# Shaping a minibinder for a YoeB family toxin

The target is a YoeB family toxin from a type II toxin-antitoxin system of Actinomycetota.

Target sequence: MSIELFELGTSPQARRTLAGRLPHDVALAAAEFITGPLLDNPRRVGKPLRGEMSGIYSARLGREWRILYEINEHRRAVVALDIRHRPVAYRRN

Starting binder sequence: PDYFKGQTPATIVADLFKVLIGYMKDPKLKKRAEDVYNDVKNNGSKMTVLEILAKDREVIDLVKAD

Predicted structure:
């Protein structure tokens, strides 16, 4: 049984966020997502964003956090771009 | 920028381990997780992606047990 996984990359921002002050449960969820579902099927585990963020995907890490990533189909690669707390604008606007 | 330059599955997973281990409190579980981290850090270039992901699962399980 062989699984064709996407190659994994991380942006400097994602690395800073992971090394920073994430809640423990969010850091754990991010690690599990990045090394599992994201690599297995990056198009299905998140949703494409629109507008200025076109080309970027967003997936949920619990209720309050999002992970942003991009997919490079030519390289069969996915890049974790950032992990963000859900902005107040999404909830209020 | 080239997000893949200087990065391999092993280095990315090792960085994740370092973050998770930093939260650990139980010294025995933490030592076990650190041993896995050092193994991937030192020997990851000799491991397959699947082996690295199995090590990742091992550390995640130790963190959850903490």
């Amino acid at each position: 049984m062989s699984i064709e996984l996407f190659e994994l990359g991380t942006s400097p921002q994602a690395r800073r966020t992971l090394a920073g002050r994430l809640p423990h449960d969010v850091a754990l969820a991010a690690a599990e997502f990045i090394t599992g579902p994201l690599l297995d099927n990056p198009r299905r585990v998140g949703k494409p964003l629109r507008g200025e963020m076109s080309g970027i995907y967003s997936a949920r890490l619990g209720r309050e956090w999002r992970i942003l990533y991009e997919i490079n189909e030519h390289r069969r690669a996915v890049v974790a771009l950032d992990i963000r707390h859900r902005p107040v604008a999404y909830r209020r606007n | 920028p080239d997000y893949f330059k200087g990065q391999t599955p092993a280095t990315i997973v090792a960085d994740l381990f370092k973050v998770l281990i930093g939260y650990m409190k139980d010294p025995k579980l933490k030592k076990r997780a650190e041993d896995v981290y050092n193994d991937v850090k030192n020997n990851g270039s000799k491991m397959t992606v699947l082996e690295i992901l199995a090590k990742d699962r091992e550390v995640i399980d130790l963190v959850k047990a903490d």

All structures and binding effects described here are computed predictions, and none is an experimental measurement.

## The binder's N-terminal loop and helix 1

Round 1. Could you check whether p.Phe4Trp gives the target a stronger partner than the starting binder, our initial baseline?

Result: No, a weaker one is predicted. In the binder's N-terminal loop, Phe4 rests against target residues Glu7, Leu8, Gly9, Arg75, Ala77 and Val79. Tryptophan keeps these except Glu7, but binder Gln7 loses its hydrogen bond to target Arg15, and helix 1 loses some packing. The larger ring may nudge the binder out of position.

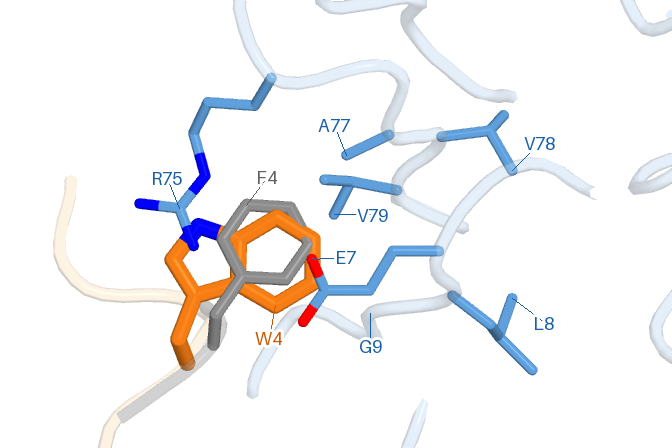
Position 4 with p.Phe4Trp, the old side chain gray and the new one orange, among blue target residues including Glu7, Leu8 and Val79. These views use one predicted model apiece and draw its polar contacts as dashes; the text goes by what most predictions agree on, which may be fewer bonds.

Round 2. How does p.Phe4Ser alter the modelled interaction between binder and target?

Result: The interaction is diminished. Serine makes no lasting contact with the patch that phenylalanine covers. A small polar side chain probably cannot replace the ring's broad nonpolar surface, and Phe4 stays.

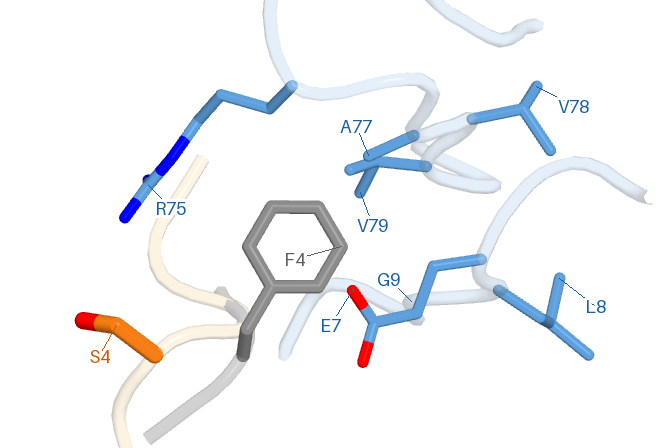
The p.Phe4Ser substitution beside target Leu8, Gly9, Ala77 and Val79.

Round 3. Is the variant with p.Phe17Gln and p.Gly22Ser worse at binding than the baseline?

Result: Yes, it is predicted to be far worse. Neither of these helix 1 positions steadily touches the target in the baseline, and the variant cannot be placed reliably, so contacts offer no explanation. One or both substitutions may disturb the binder's own fold.

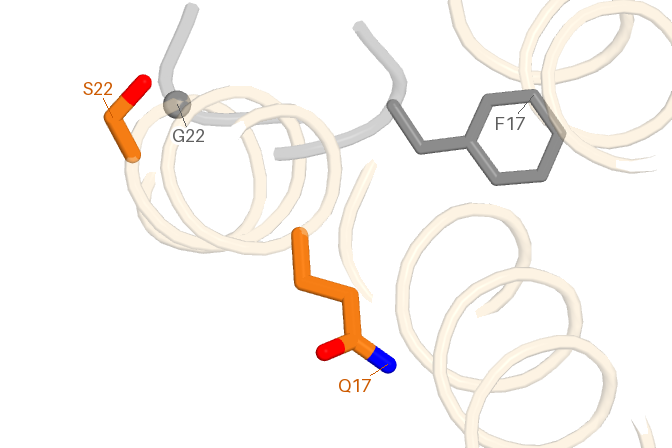
The p.Phe17Gln and p.Gly22Ser substitutions, with no target residue near enough to draw.

Round 4. How does p.Tyr3Arg rate: better binder, worse binder, or equivalent?

Result: A worse binder, by prediction. Tyr3 in the binder's loop lies against target Thr10, Ser11, Pro12, Val79 and Leu81. Arginine keeps only Val79 and adds a salt bridge to target Glu70, while binder Gln7 loses hydrogen bonds to the target's Thr10 backbone and Arg15. The new charge pair apparently cannot repay the lost ring packing and loosened loop.

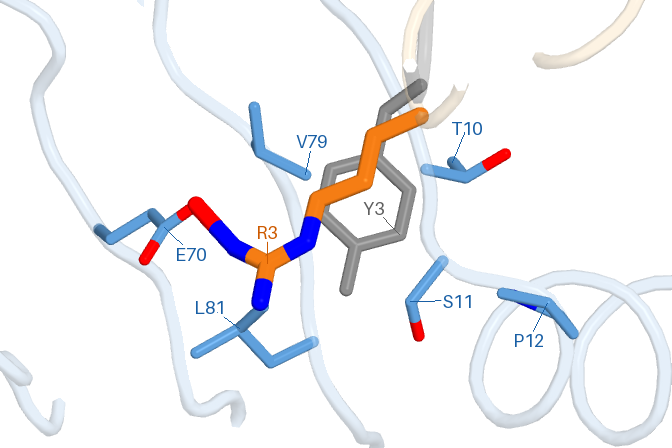
The p.Tyr3Arg substitution with target Thr10, Pro12, Glu70 and Val79.

## Where helices 1 and 3 meet the target

Round 5. Is p.Leu53Tyr expected to increase the binder's affinity?

Result: No; essentially no change is expected. On binder helix 3, leucine contacts target Thr35 and Leu39, whereas tyrosine contacts Thr35 and Gly36. Elsewhere, binder Tyr3 gains a backbone hydrogen bond to target Thr10, while binder Gln7 loses its bond to target Arg15. These and other trades seem to cancel, and the baseline stands.

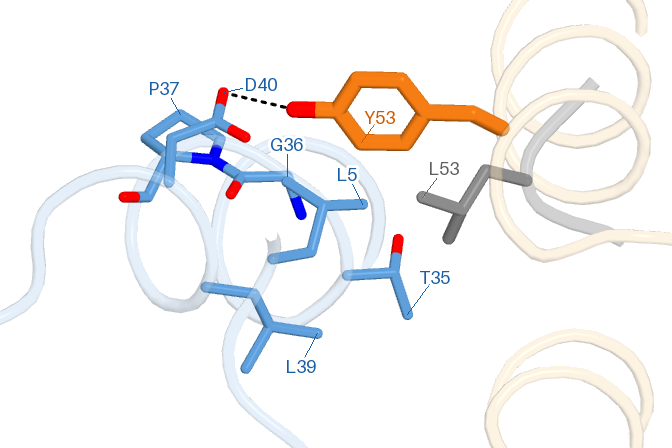
The p.Leu53Tyr substitution near target Thr35, Gly36 and Leu39.

Round 6. Could you check whether p.Val19Phe makes a stronger partner than the baseline?

Result: No, it is modelled as a weaker one. Val19 on binder helix 1 touches target Leu18, and phenylalanine extends to Ala19 and Ala27 as well. However, binder Tyr3, Gln7 and Leu20 lose their respective contacts with target Leu81, Arg15 and Ala31. The bulky ring may act as a wedge, gaining local contact at the expense of the wider fit.

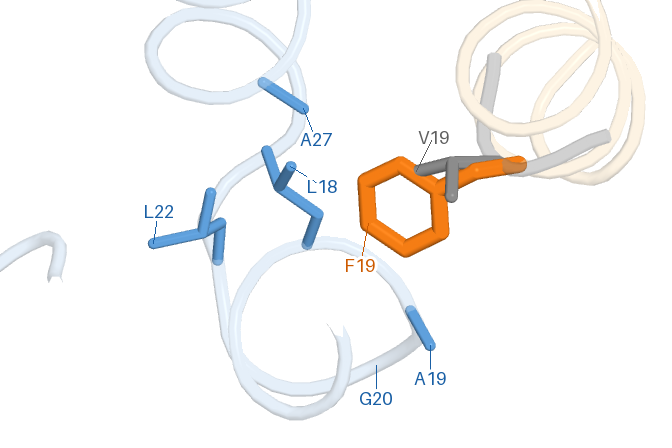
The p.Val19Phe substitution facing target Leu18, Ala19 and Ala27.

Round 7. What does p.Ile60Leu do to the interaction?

Result: The predicted interaction is enhanced. Both side chains sit on binder helix 3 against target Glu32, and binder Arg57 actually loses its salt bridge to that glutamate, so the contacts do not explain the gain. Leucine branches farther from the backbone and generally suits a helix better than isoleucine, which may help. This variant becomes the baseline.

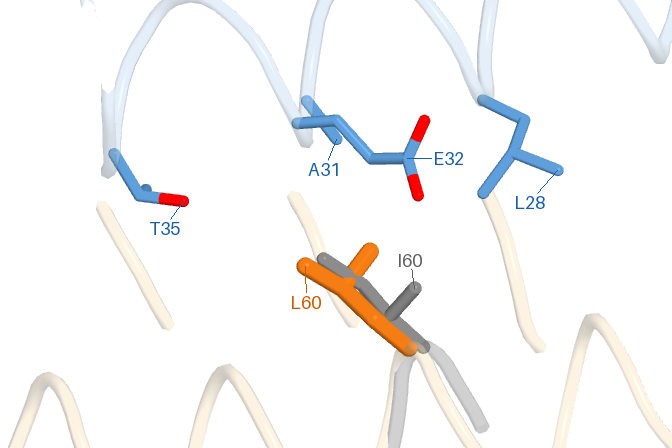
The p.Ile60Leu substitution with target Leu28, Ala31, Glu32 and Thr35.

Round 8. Is the variant combining p.Asp15Phe and p.Leu53Tyr worse at binding than the baseline?

Result: No, it is predicted to be far better. On binder helix 1, Asp15 only grazes target Arg15, whereas phenylalanine settles against Arg15, Leu18 and Ala19. At binder position 53, tyrosine turns glancing contact with target Leu5, Thr35 and Leu39 into steady packing.

Both rings plausibly bury more nonpolar surface. Tyrosine alone is neutral in round 5, which hints at a role for Phe15, but that comparison uses a binder with Ile60, so the credit remains shared. Both substitutions join Leu60 in the baseline.

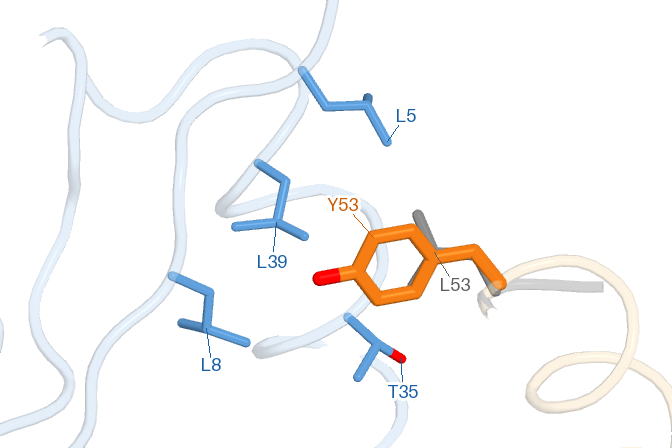
The p.Leu53Tyr substitution among target Leu5, Leu8, Thr35 and Leu39.

## Helix 3 and positions away from the contact surface

Round 9. How does p.Leu50Ile with p.Asp56Met rate: better binder, worse binder, or equivalent?

Result: Equivalent, as modelled. On binder helix 3, position 50 has no regular target contact with either side chain. Methionine at 56 gives up aspartate's hydrogen bond to target Thr35 but still rests against it, suggesting that this bond is replaceable. Neither substitution is kept.

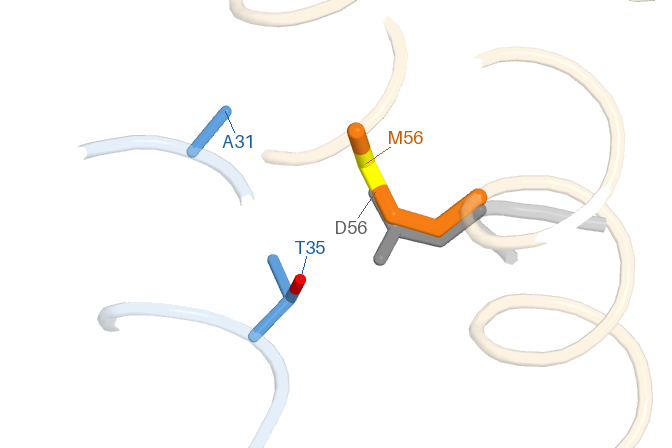
The p.Asp56Met substitution beside target Ala31 and Thr35.

Round 10. Is p.Lys55Leu expected to raise affinity for the target?

Result: No; it is expected to stay about level. Neither lysine nor leucine at this helix 3 position engages the target, so the added nonpolar surface presumably has nothing there to cover. The binder keeps Lys55.

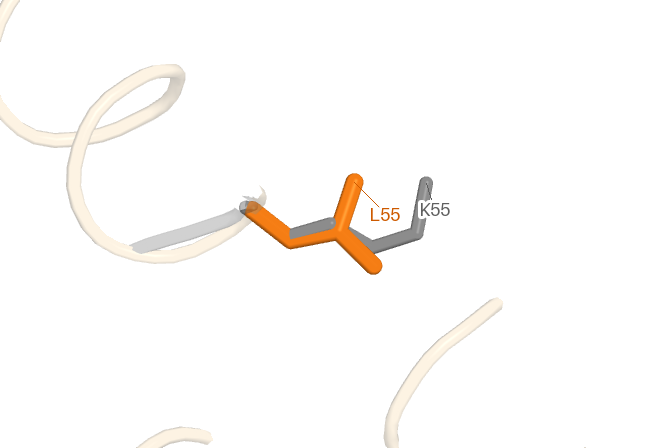
The p.Lys55Leu substitution, with no target residue close enough to show.

Round 11. Would you check whether p.Pro1Ser gives the target a stronger partner?

Result: No, an equivalent one is predicted. The binder's first residue forms no persistent target contact as proline or serine, which probably explains the indifference. The baseline is unchanged.

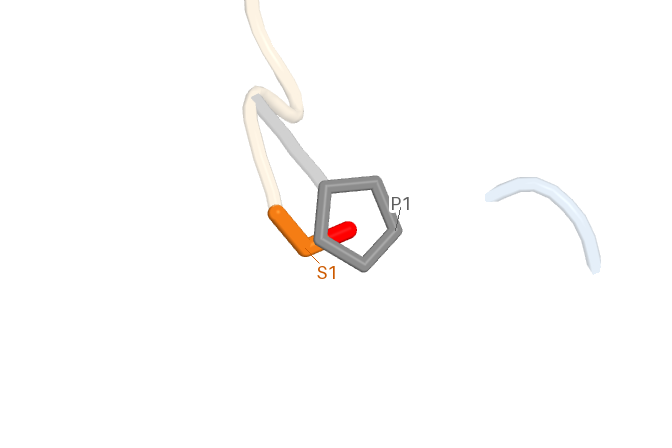
The p.Pro1Ser substitution, with no target residue within drawing range.

Round 12. How do p.Tyr53Glu and p.Arg57Ala together alter the interaction?

Result: The computed interaction is greatly diminished. In the baseline, binder Tyr53 covers target Leu5, Thr35 and Leu39, while binder Arg57 has no stable target contact. The variant has no trustworthy bound arrangement, so its contacts are unknown. Putting a charge against leucines is plausibly costly, and both substitutions make helix 3 more negative near target Glu32, but their effects cannot be separated.

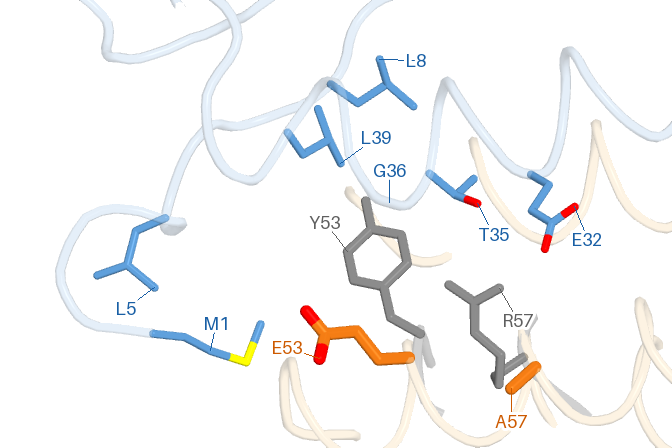
The p.Tyr53Glu and p.Arg57Ala substitutions with target Leu5, Glu32, Thr35 and Leu39.

Round 13. Is the variant carrying p.Pro27Ser and p.Asp61Lys worse at binding than the baseline?

Result: No, it is predicted to be equivalent. Binder positions 27, on helix 2, and 61, on helix 3, lack steady target contacts before and after. Binder Lys64 slips off target Leu28 at no evident net cost. The pair is not carried forward.

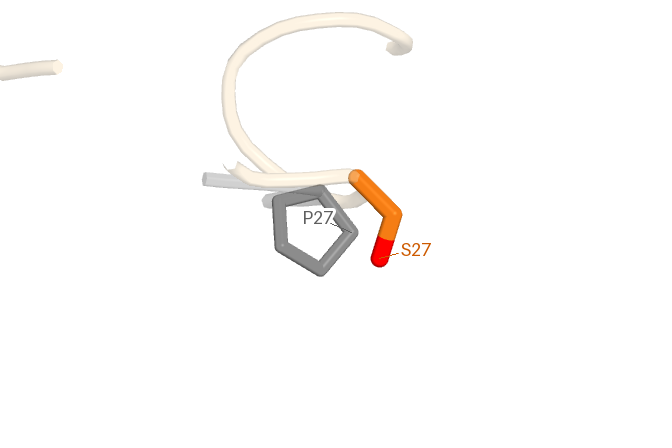
The p.Pro27Ser substitution, with no target residue near enough to appear.

Round 14. How would you rate p.Tyr53Leu with p.Leu60Ile: better binder, worse binder, or equivalent?

Result: A worse binder is predicted. This restores the starting helix 3 while keeping Phe15. Binder Leu53 merely brushes target Leu5, Thr35 and Leu39, where tyrosine packs steadily. Binder Ile60 still meets target Glu32, and the salt bridge from binder Arg57 returns. Tyr53 and Leu60 therefore appear, as a pair, to add something beyond Phe15, and both stay.

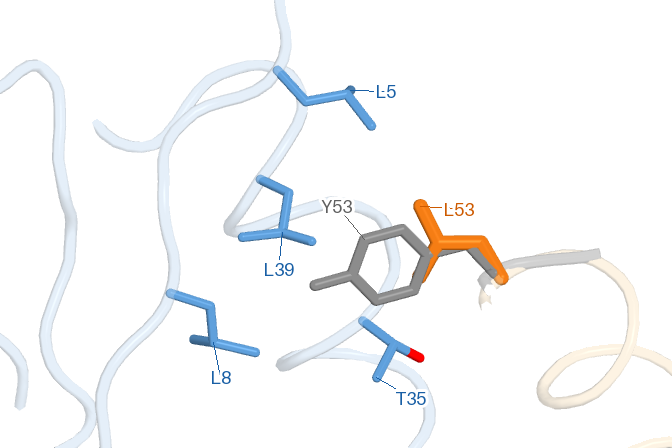
The p.Tyr53Leu substitution opposite target Leu5, Leu8, Thr35 and Leu39.

## The target's helical face and neighbouring strands

Round 15. Are p.Phe15Met and p.Tyr23Gln together expected to increase affinity?

Result: No; a large decrease is expected. On binder helix 1, methionine retains target Ala19 but loses phenylalanine's contacts with Arg15 and Leu18. Binder Tyr23 lies against target His24 and Ala27 and hydrogen bonds to the Leu22 backbone, while glutamine offers only a hydrogen bond to His24. Flexible chains probably cover this surface less well than rings, though either substitution could dominate.

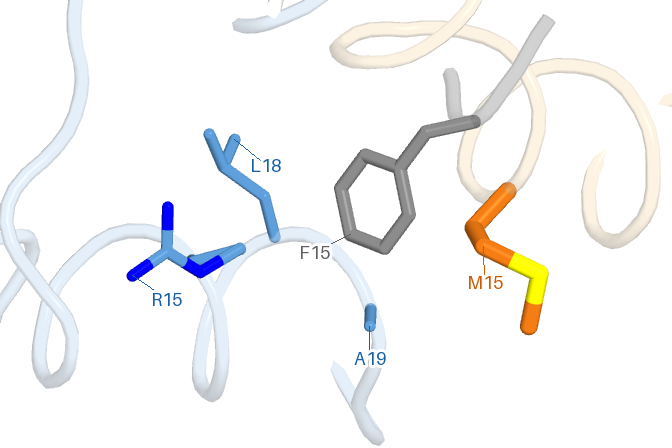
The p.Phe15Met substitution next to target Arg15, Leu18 and Ala19.

Round 16. Could you check whether p.Leu60Glu gives the target a stronger partner than the baseline?

Result: No, a far weaker one is predicted. Like leucine, glutamate contacts target Glu32, and it adds packing with Leu28 and a hydrogen bond to the Glu32 backbone. Yet it also brings its negative charge close to that of Glu32, and binder Gln7 loses its bond to target Arg15. Repulsion probably outweighs the added contacts.

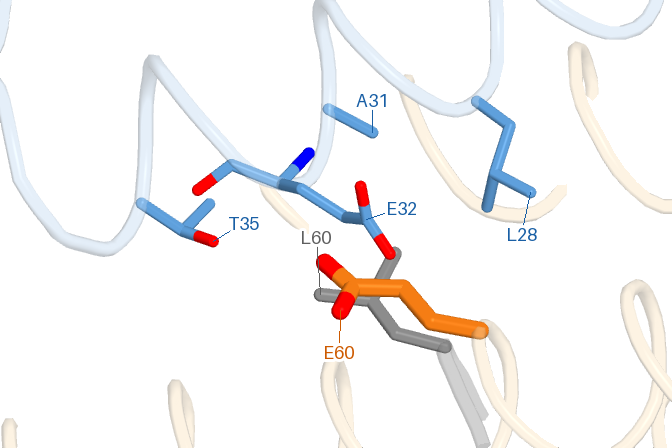
The p.Leu60Glu substitution near target Leu28, Ala31, Glu32 and Thr35.

Round 17. How does combining p.Phe4Tyr and p.Asp56His alter the interaction?

Result: The modelled interaction is sharply diminished. Tyrosine keeps phenylalanine's partners, while histidine keeps the contacts with target Thr35 and adds a hydrogen bond to the Ala31 backbone, so local contacts do not account for the drop. Elsewhere, binder Tyr3 loses packing with target Thr10 and Leu81, and binder Gln7 its bond to target Arg15, although binder Asp2 gains a salt bridge to target Arg75. Either substitution may shift the loop.

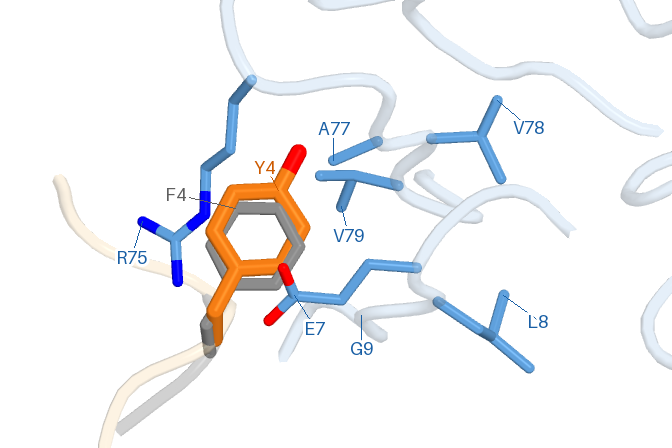
The p.Phe4Tyr substitution among target Glu7, Leu8, Arg75 and Val79.

Round 18. Is the variant with p.Phe15Val and p.Leu20Gln worse at binding than the baseline?

Result: Yes, far worse by prediction. In the baseline, binder Phe15 covers target Arg15, Leu18 and Ala19, and binder Leu20 covers target Ala27, Leu28 and Ala31. The variant's placement is too uncertain to read contacts from. Shrinking one side chain and making the other polar likely erodes helix 1's nonpolar face, with each one's share unknown.

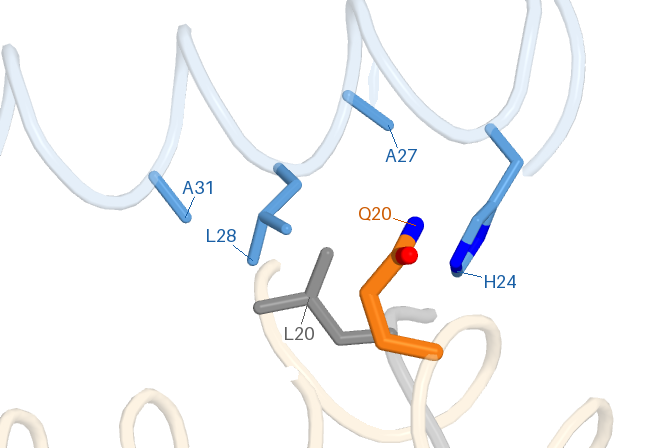
The p.Leu20Gln substitution with target His24, Ala27, Leu28 and Ala31.

Round 19. How does p.Phe4Asn with p.Lys64Val rate: better binder, worse binder, or equivalent?

Result: A much worse binder, as computed. Asparagine only skims part of the patch that binder Phe4 occupies. On helix 3, valine hardly reaches target Leu28 and Glu32, where lysine provides packing and a salt bridge, respectively. Loosening separate parts of the interface at once may explain the size of the loss.

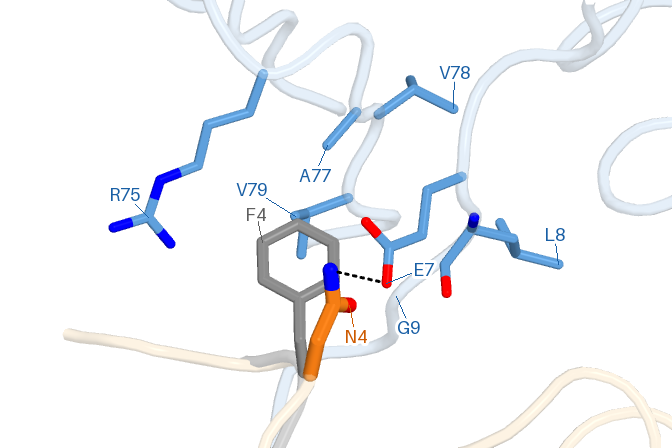
The p.Phe4Asn substitution beside target Glu7, Leu8, Gly9 and Ala77.

## The interface as a whole

The best design carries p.Asp15Phe, p.Leu53Tyr and p.Ile60Leu, and is predicted to bind far better than the starting binder.

Final binder sequence: PDYFKGQTPATIVAFLFKVLIGYMKDPKLKKRAEDVYNDVKNNGSKMTVLEIYAKDREVLDLVKAD

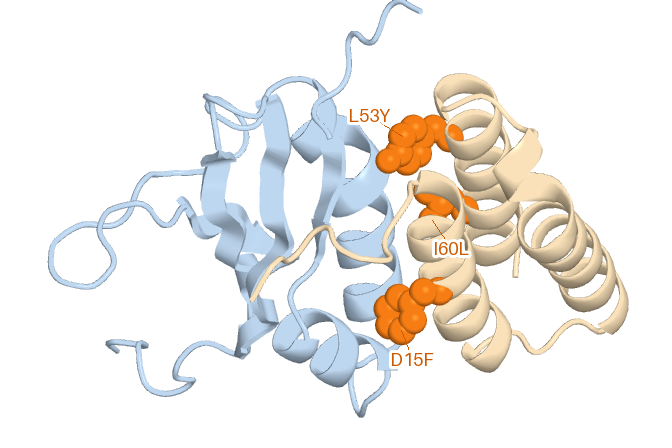
The whole final complex, with the target pale blue, the binder pale orange and side chains that differ from the start as orange spheres.

In the binder's loop, the predictions favor Tyr3 and Phe4 spread over the target's strands, with Gln7 hydrogen bonding to target Thr10 and Arg15. Size appears to matter at position 4, where both tryptophan and serine fall short of phenylalanine.

Along helix 1, they favor a largely nonpolar face: rings at 15 and 23, leucines at 16 and 20, and a compact valine at 19. The support for Phe15, Leu20 and Tyr23 comes from paired substitutions, and that for Leu16 from contacts alone.

On helix 3, they favor the combination of Tyr53 over target Leu5, Thr35 and Leu39 and an uncharged Leu60 against target Glu32, which also pairs with binder Lys64. Binder positions 1, 27, 50, 55 and 61 tolerate the substitutions tried but offer no gain.

The predictions argue against placing a negative charge at 60, crowding position 19, or trading interface rings for small or charged side chains. They also counsel care with binder Phe17 and Gly22, which lack steady target contacts yet fare badly when changed together. Above all, they favor well-fitted nonpolar packing over an extra hydrogen bond or salt bridge gained at its expense.